Student: A phenylalanine sits in a loop of this site, with residues from both antibody chains gathered around it. The target is an MbtH family NRPS accessory protein from Thermomonosporaceae: MPQDTTAQSIQSQTRGRWVCWYGHATGHYWGMPRPPYPWFGIVEGDSPEMLTARIAEVDKYHGRGRRL

The binder is an antibody Fv, starting from: VH: EVQLVESGPGLVKPSETLSLTCTVSRFSRDIAVWTWIRQPPGKGLEWIGGINYSGITAYSSWAKSRVTISVDTSKNQFSLKLSSVTAADTAVYYCARIDPVDGSDILPFDLWGQGTLVTVSS VL: DIQMTQSPSSLSASVGDRVTITCQSIKSIRSLRVGWYQQKPGKAPKLLIYEASILQSGVPSRFSGSGSGTDFTLTISSLQPEDFATYYCAGLNLNPFIHTFGQGTKVEIK

Folding the sequences together gives this model.
């Protein structure tokens, strides 16, 4: 429950550009960019901080700097 | 319950294009990955590729030159086209899903269709 | 692509035996997720193990998975009549998004 709220907070920090959730079996935080997005993958972190960092990395190289 | 059903011709002539459709009872999330896997008779499983809800694809290295996977969300379908087939493309073709379940982790291929045999013969 | 090498390609065993099947990836990749599947003739594969060691819901506890890095193992602690099947390991890489199956291990009645 607290970890689900944490995952939802991370998702909100992305302004909904990413779907984020907590995996109850592994204890991992997961993220996938919401389509449309020019990258096809899923990121994972052992902690909220790690997931946040991996989202930022994907956005830097593939994502949020792109304008149409 | 989500179900996957493969459909398409069971017989394809050499050099033609193999075309299959997977009908999904419902698309459950925009983050799901919809995939094609094949299995030649008496042999192992071979991943072909996958597609997400917005049409972004990933392919195995052999598939990139001959395979197109597409999605039609209005029809609850995704499809496979494999060009220039030979007898080596005879296989059972499966569609499959990767999708997180509520409160769960990523599962590799948690849901499979029943498979459809495609034979490449003159 | 990620390559998964599975051994043995077949084995014969009796009910009650302990069975071990191994799977190697060529390269240790942090983003690699390993699963194990059971397939019976004429049927689609069934997921047994995901994340190398986590048992899928509804799978008997005699199945277990272990391993990390490049070496992964599926174990059946006491083989049952319904366990005669072909078993596949699979590697799922999440970035880039790539899947690979091992070549399979056929478990036959002795």
């Amino acid at each position: 429950m607290p970890q689900d709220t944490t995952a939802q907070s991370i998702q909100s920090q992305t302004r909904g550009r990413w779907v984020c959730w907590y995996g109850h079996a592994t204890g991992h935080y997961w993220g996938m960019p919401r389509p449309p997005y020019p990258w096809f993958g899923i990121v994972e972190g052992d902690s909220p901080e790690m997931l946040t960092a991996r989202i930022a990395e994907v956005d830097k190289y593939h994502g949020r700097g792109r304008r149409l | 319950e989500v179900q996957l059903v493969e459909s398409g011709p069971g017989l394809v002539k050499p050099s033609e294009t193999l075309s299959l459709t997977c009908t999904v009872s419902r698309f459950s999330r925009d983050i799901a990955v919809w995939t094609w896997i094949r299995q030649p008779p008496g042999k192992g499983l071979e991943w072909i590729g996958g597609i997400n809800y917005s049409g972004i694809t990933a392919y195995s290295s052999w598939a990139k030159s001959r395979v197109t996977i597409s999605v039609d969300t209005s029809k609850n379908q995704f499809s496979l086209k494999l060009s220039s087939v030979t007898a080596a493309d005879t296989a059972v073709y499966y569609c499959a899903r990767i999708d997180p379940v509520d409160g769960s982790d990523i599962l590799p291929f948690d849901l499979w269709g029943q498979g459809t045999l495609v034979t490449v013969s003159s | 692509d990620i390559q998964m090498t599975q051994s043995p390609s077949s084995l014969s065993a009796s009910v009650g035996d302990r069975v071990t099947i191994t799977c190697q990836s060529i390269k240790s990749i942090r983003s690699l997720r390993v699963g194990w599947y059971q397939q019976k003739p004429g049927k689609a594969p069934k997921l047994l193990i995901y994340e190398a060691s986590i048992l899928q819901s509804g799978v008997p506890s005699r199945f277990s998975g272990s391993g990390s890095g490049t070496d992964f193992t599926l174990t059946i602690s006491s083989l049952q009549p319904e366990d005669f099947a072909t078993y596949y390991c699979a590697g799922l890489n999440l970035n880039p998004f790539i899947h690979t199956f091992g070549q399979g291990t056929k478990v036959e009645i002795k």

How do they meet?

Tutor: Every structure here, and every gain, loss or lack of change, is computed rather than measured. HC and LC mark the binder's heavy and light chains, each numbered sequentially, and unprefixed residues are the target's. Your phenylalanine is F40. Nearby, W21, W30, M32 and I42 offer a hydrophobic surface, while the loop from H24 to T26 offers hydrogen bonds.

Student: What comes of the first trial, P to I at LC position 96?

Tutor: It is predicted to be helpful, and becomes the incumbent, the best design so far, on which the next mutations are made. Proline has no steady contact, and isoleucine only grazes F40. Next door, LC N95 trades its side-chain contacts with W39 for a backbone hydrogen bond, so removing proline may let CDR-L3 settle differently.

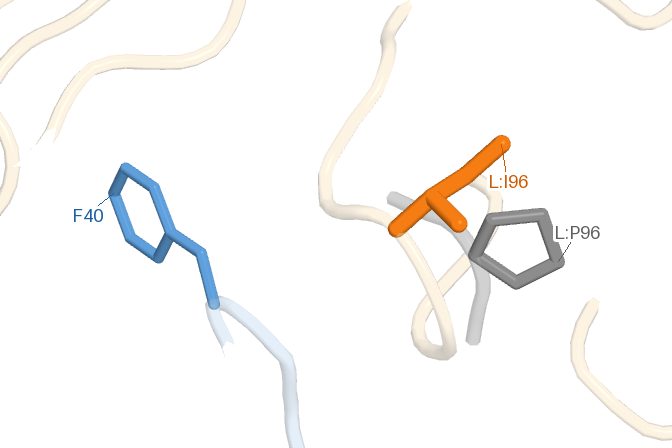
P to I at LC position 96 beside F40, with the old side chain gray, the new one orange and target residues blue. Only one of the repeated predictions is pictured each time, with dashes for its possible hydrogen bonds; only those that persist from model to model count as bonds in the text.

Student: What about four HC mutations: R to K at position 29, I to V at 31, N to D at 52 and P to K at 100?

Tutor: Together they are predicted to be very harmful. HC K29 brushes R34 and P35 instead of V19, HC V31 adds W21, HC D52 adds F40, and HC K100 stays against W21, while HC D30 loses P35. A charge beside tryptophan could be costly, but no mutation is isolated.

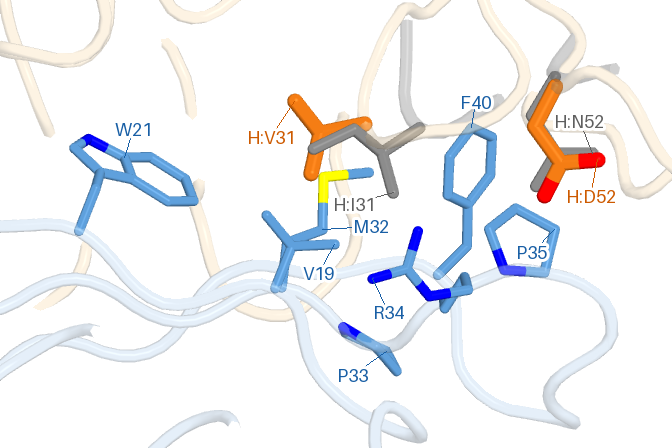
I to V at HC position 31 and N to D at 52, near V19, W21, M32, P35 and F40.

Student: And S to D at HC position 54?

Tutor: That is predicted to be harmful. Both residues rest on P35. CDR-H3 gains contacts with W21 and I42, and HC D30 loses P35. Perhaps a nonpolar proline ring offers a carboxylate too little for the water it sheds.

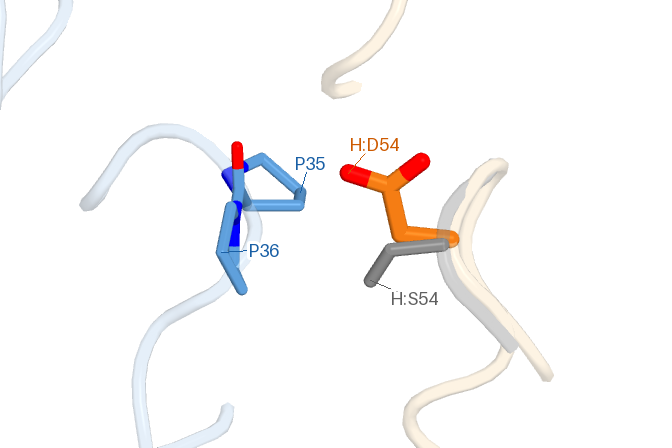
S to D at HC position 54, beside P35 and P36.

Student: Suppose the HC takes I to F at position 31 and S to D at 104?

Tutor: The pair is predicted to be very harmful. HC F31 meets V19 and M32 as isoleucine does. HC D104 keeps the backbone bond to W21 and adds hydrogen bonds to H24, but HC D30 and HC N52 both leave P35. New hydrogen bonds do not guarantee improvement.

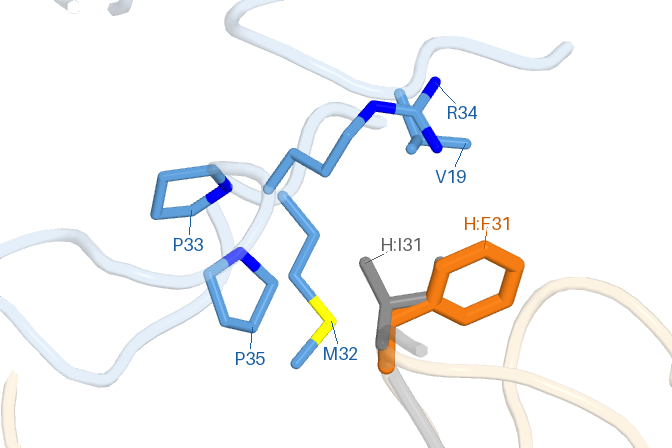
I to F at HC position 31, near V19 and M32.

Student: What does I to F at HC position 31 do alone?

Tutor: It is predicted to be harmful, though less so than the pair. The V19 and M32 contacts persist and HC D30 loses P35, so the ring may disturb its neighbor. The comparison suggests that HC D104 adds harm in that pairing.

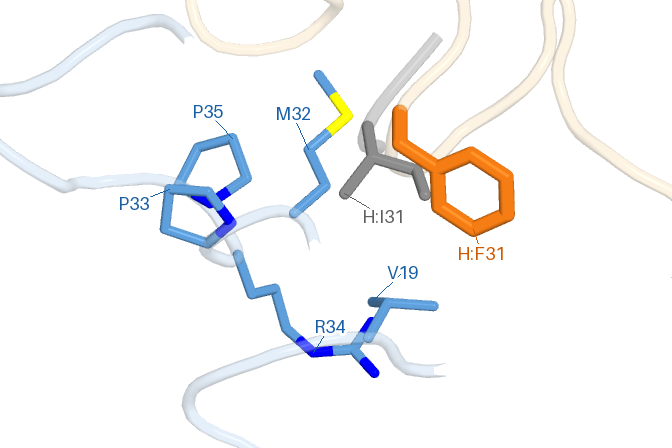
I to F at HC position 31, with V19 and M32 through P35.

Student: How about P to A at HC position 100?

Tutor: This small mutation is predicted to be very harmful. Alanine still touches W21, yet HC D30 and HC N52 lose P35. Proline restricts the backbone, so it probably holds CDR-H3 in a useful shape.

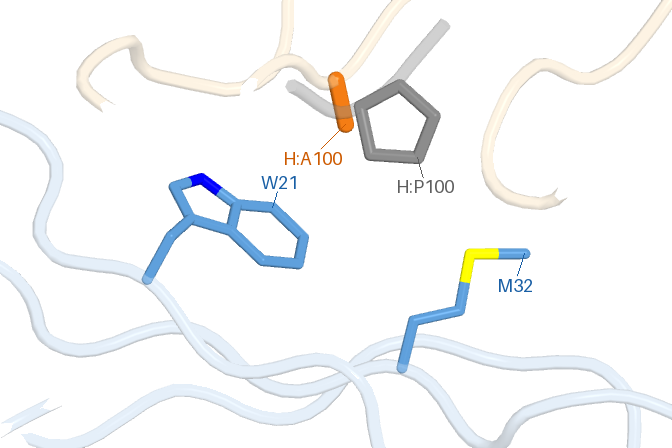
P to A at HC position 100, beside W21 and M32.

Student: Take D to G at HC position 30, A to S at HC 58, P to L at HC 100 and N to L at LC 95.

Tutor: The set is predicted to be very harmful. Glycine gives up the R34 salt bridge and P35 contact, and HC L100 lies against M32 and I42 instead of W21. HC S58 retains F40, while LC L95 adds packing against W39. Losing the proline is again a plausible cause.

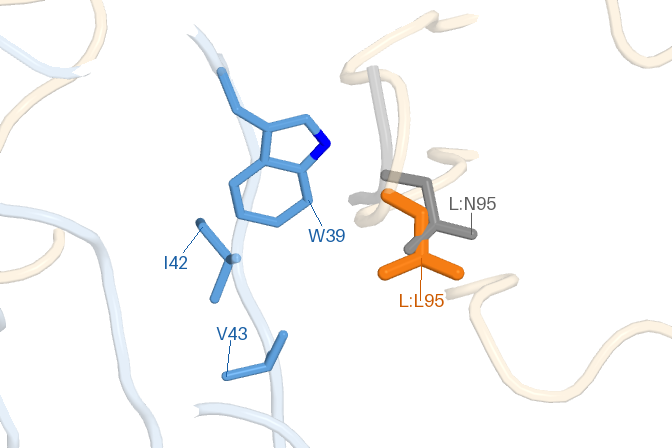
N to L at LC position 95, near W39, I42 and V43.

Student: Now I to Q at HC position 56, S to D at HC 104, L to F at LC 92 and N to L at LC 95?

Tutor: These are predicted to be helpful, and all four enter the incumbent. HC Q56 keeps F40 and hydrogen bonds to the Y37 backbone, while HC D104 adds a bond to the H24 backbone. LC F92 reaches I42, which leucine does not, and LC L95 leans on W39 while keeping its backbone bond. Polar groups thus find backbone partners and hydrophobic groups find hydrophobic ones, though none earns sole credit.

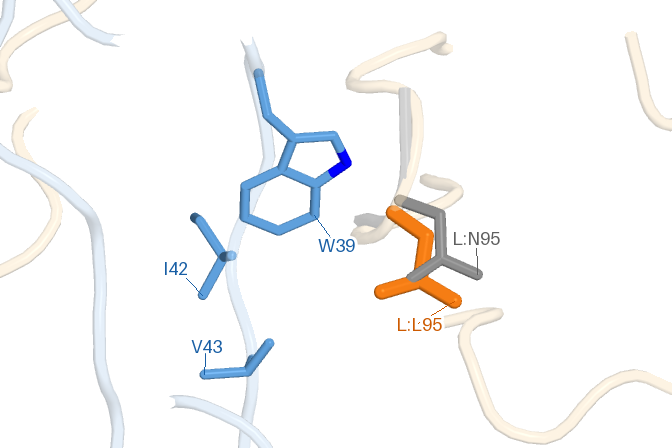
N to L at LC position 95, with W39, I42 and V43.

Student: What if the HC has Y to F at position 53, S to L at 54, Q to R at 56 and D to S at 104?

Tutor: That combination is predicted to be harmful. HC position 53 still lacks steady contact, and HC 54 still meets P35. HC R56 lies along P38 and F40, but the bonds to the Y37 and H24 backbones disappear, which may explain the decline.

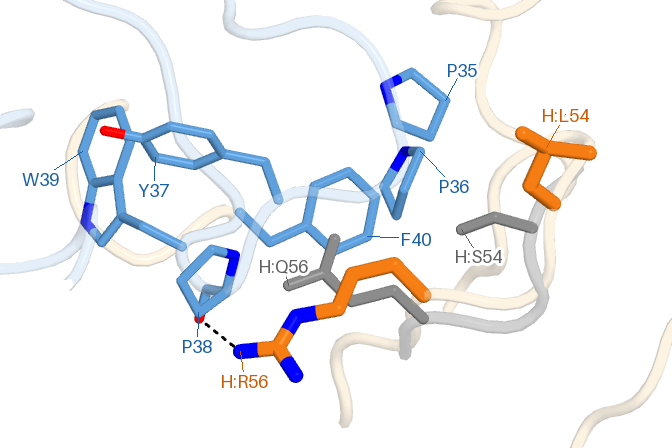
Q to R at HC position 56 and S to L at 54, near P35, Y37, P38 and F40.

Student: Consider D to S at HC position 105, I to Y at HC 106, F to P at LC 92 and L to V at LC 94.

Tutor: They are predicted to be very harmful. HC D105 hydrogen bonds with A25, T26 and W30, whereas serine merely skims W30. HC Y106 loses W21, and both LC positions let go of I42, including a backbone pairing. Polar and hydrophobic anchors vanish together, so either loss could matter.

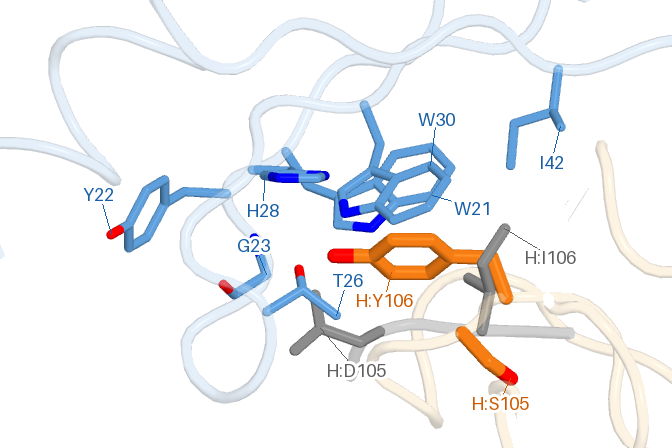
D to S at HC position 105 and I to Y at 106, near W21, T26, W30 and I42.

Student: How does I to F at HC position 31 fare on this incumbent?

Tutor: Here it is predicted to be harmless, with no clear gain, so it is not kept. The ring extends beyond V19 and M32 to R34 and P35, while HC D30 loses its R34 salt bridge and P35 contact. The exchange may roughly cancel.

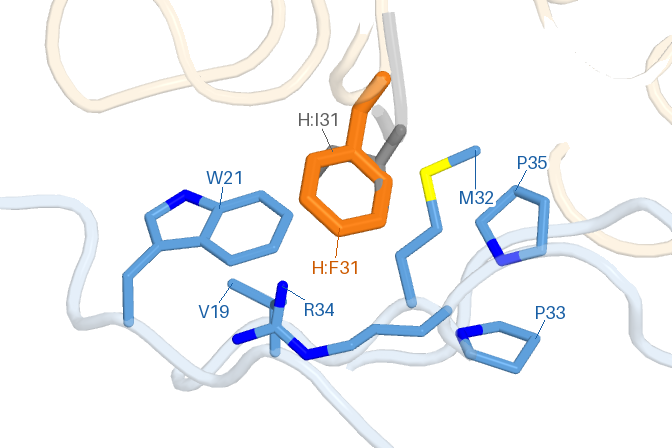
I to F at HC position 31, among V19, M32, R34 and P35.

Student: And L to V at LC position 95?

Tutor: It too is predicted to be harmless, and the incumbent stands. Either hydrophobic side chain sits against W39, and the backbone bond survives.

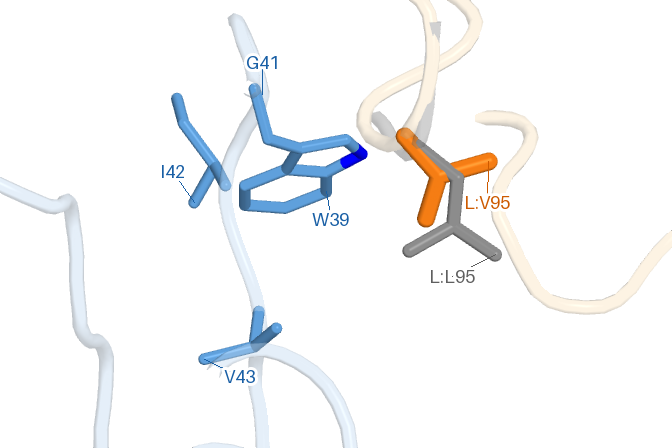
L to V at LC position 95, near W39, G41, I42 and V43.

Student: What of D to F at HC position 30, L to A at HC 107, R to D at LC 33 and I to M at LC 54?

Tutor: This group is predicted to be very harmful. Salt bridges to R34 and E44 both go, although HC F30 contacts V19, R34 and P35. LC M54 loses T26, HC position 107 has no steady contact either way, and CDR-L3 loses packing on I42. Reversing the charge near E44 is a reasonable suspect.

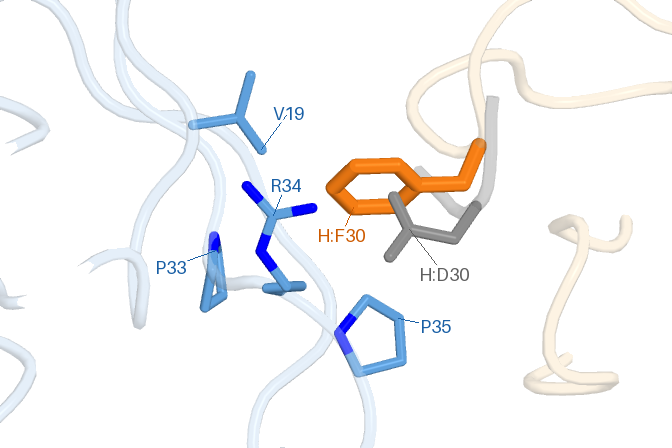
D to F at HC position 30, beside V19, R34 and P35.

Student: Suppose I to F at HC position 31 comes with P to E at HC 108?

Tutor: The pair is predicted to be helpful and joins the incumbent. HC F31 adds R34 as HC D30 loses its salt bridge. HC V101 reaches V19, and HC L107 replaces HC I106 against W30. Since phenylalanine alone changes little on the same incumbent, HC E108 seems to make the difference. Neither residue at that position steadily touches the target, so the effect may come through loop shape.

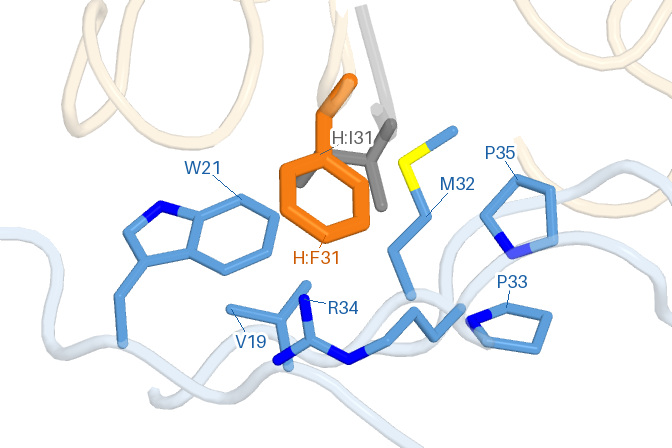
I to F at HC position 31, alongside V19, M32 and R34.

Student: Then F to L at HC position 31, with F to L at LC 92, I to P at LC 96 and F to T at LC 97?

Tutor: Those are predicted to be very harmful. HC L31 loses R34, though the HC D30 salt bridge returns. LC L92 and LC P96 make no steady contact, and threonine only brushes F40, G41 and I42, where LC F97 covers these and M32. Stripping aromatic cover from this patch probably contributes.

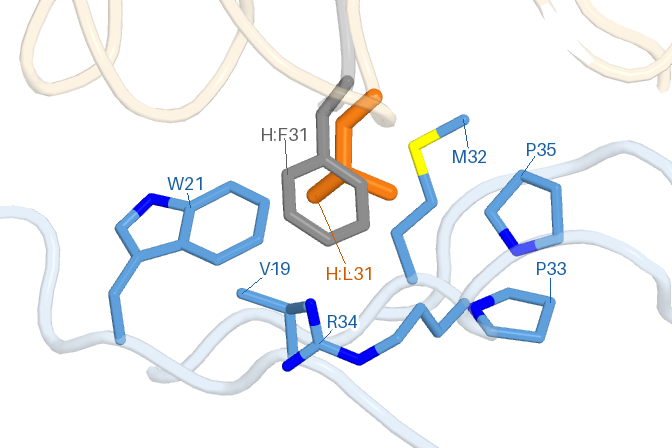
F to L at HC position 31, near V19, M32 and R34.

Student: What about S to N at HC position 54 and L to I at LC 94?

Tutor: Together they are predicted to be harmless, leaving the incumbent in place. Asparagine keeps P35, and isoleucine preserves both packing and backbone pairing with I42.

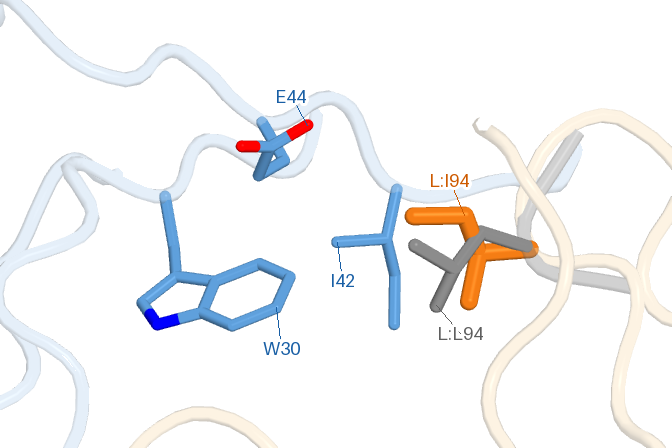
L to I at LC position 94, beside W30, I42 and E44.

Student: Which design is best overall?

Tutor: The incumbent, which is predicted to be far better than the start, with a confidently modelled interface. It carries HC F31, HC Q56, HC D104, HC E108, LC F92, LC L95 and LC I96: VH: EVQLVESGPGLVKPSETLSLTCTVSRFSRDFAVWTWIRQPPGKGLEWIGGINYSGQTAYSSWAKSRVTISVDTSKNQFSLKLSSVTAADTAVYYCARIDPVDGDDILEFDLWGQGTLVTVSS VL: DIQMTQSPSSLSASVGDRVTITCQSIKSIRSLRVGWYQQKPGKAPKLLIYEASILQSGVPSRFSGSGSGTDFTLTISSLQPEDFATYYCAGFNLLIFIHTFGQGTKVEIK

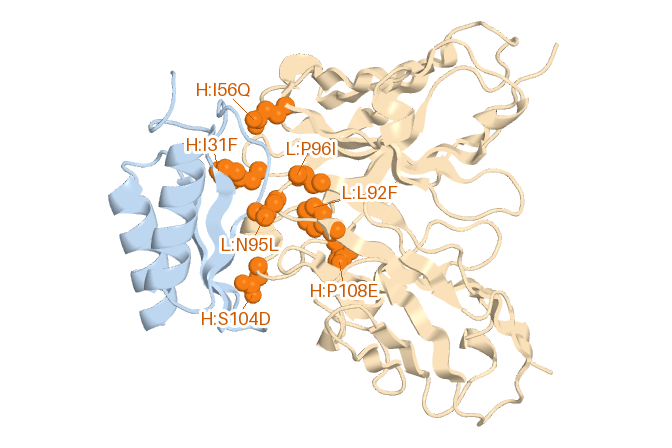
The whole final complex, with the target pale blue, the binder pale orange and side chains that differ from the start as orange spheres.

Student: So what does this target want from a binder?

Tutor: The predictions favor hydrophobic cover edged with hydrogen bonds, though much of the evidence comes from grouped mutations. That means aromatics at LC 92 and 97 over I42 and the F40 patch, and aliphatic residues at LC 94 and 95 that preserve backbone bonds to I42 and W39. Around them, HC D105 grips the T26 loop, HC Q56 reaches the Y37 backbone and LC R33 pairs with E44. HC F31 and HC D104 depend on their company. Proline is favored at HC 100, against W21, but isoleucine at LC 96 and, alongside HC F31, glutamate at HC 108. The predictions argue against replacing HC P100, putting aspartate at HC 54, or combining mutations that strip the contacts around T26, I42 and E44.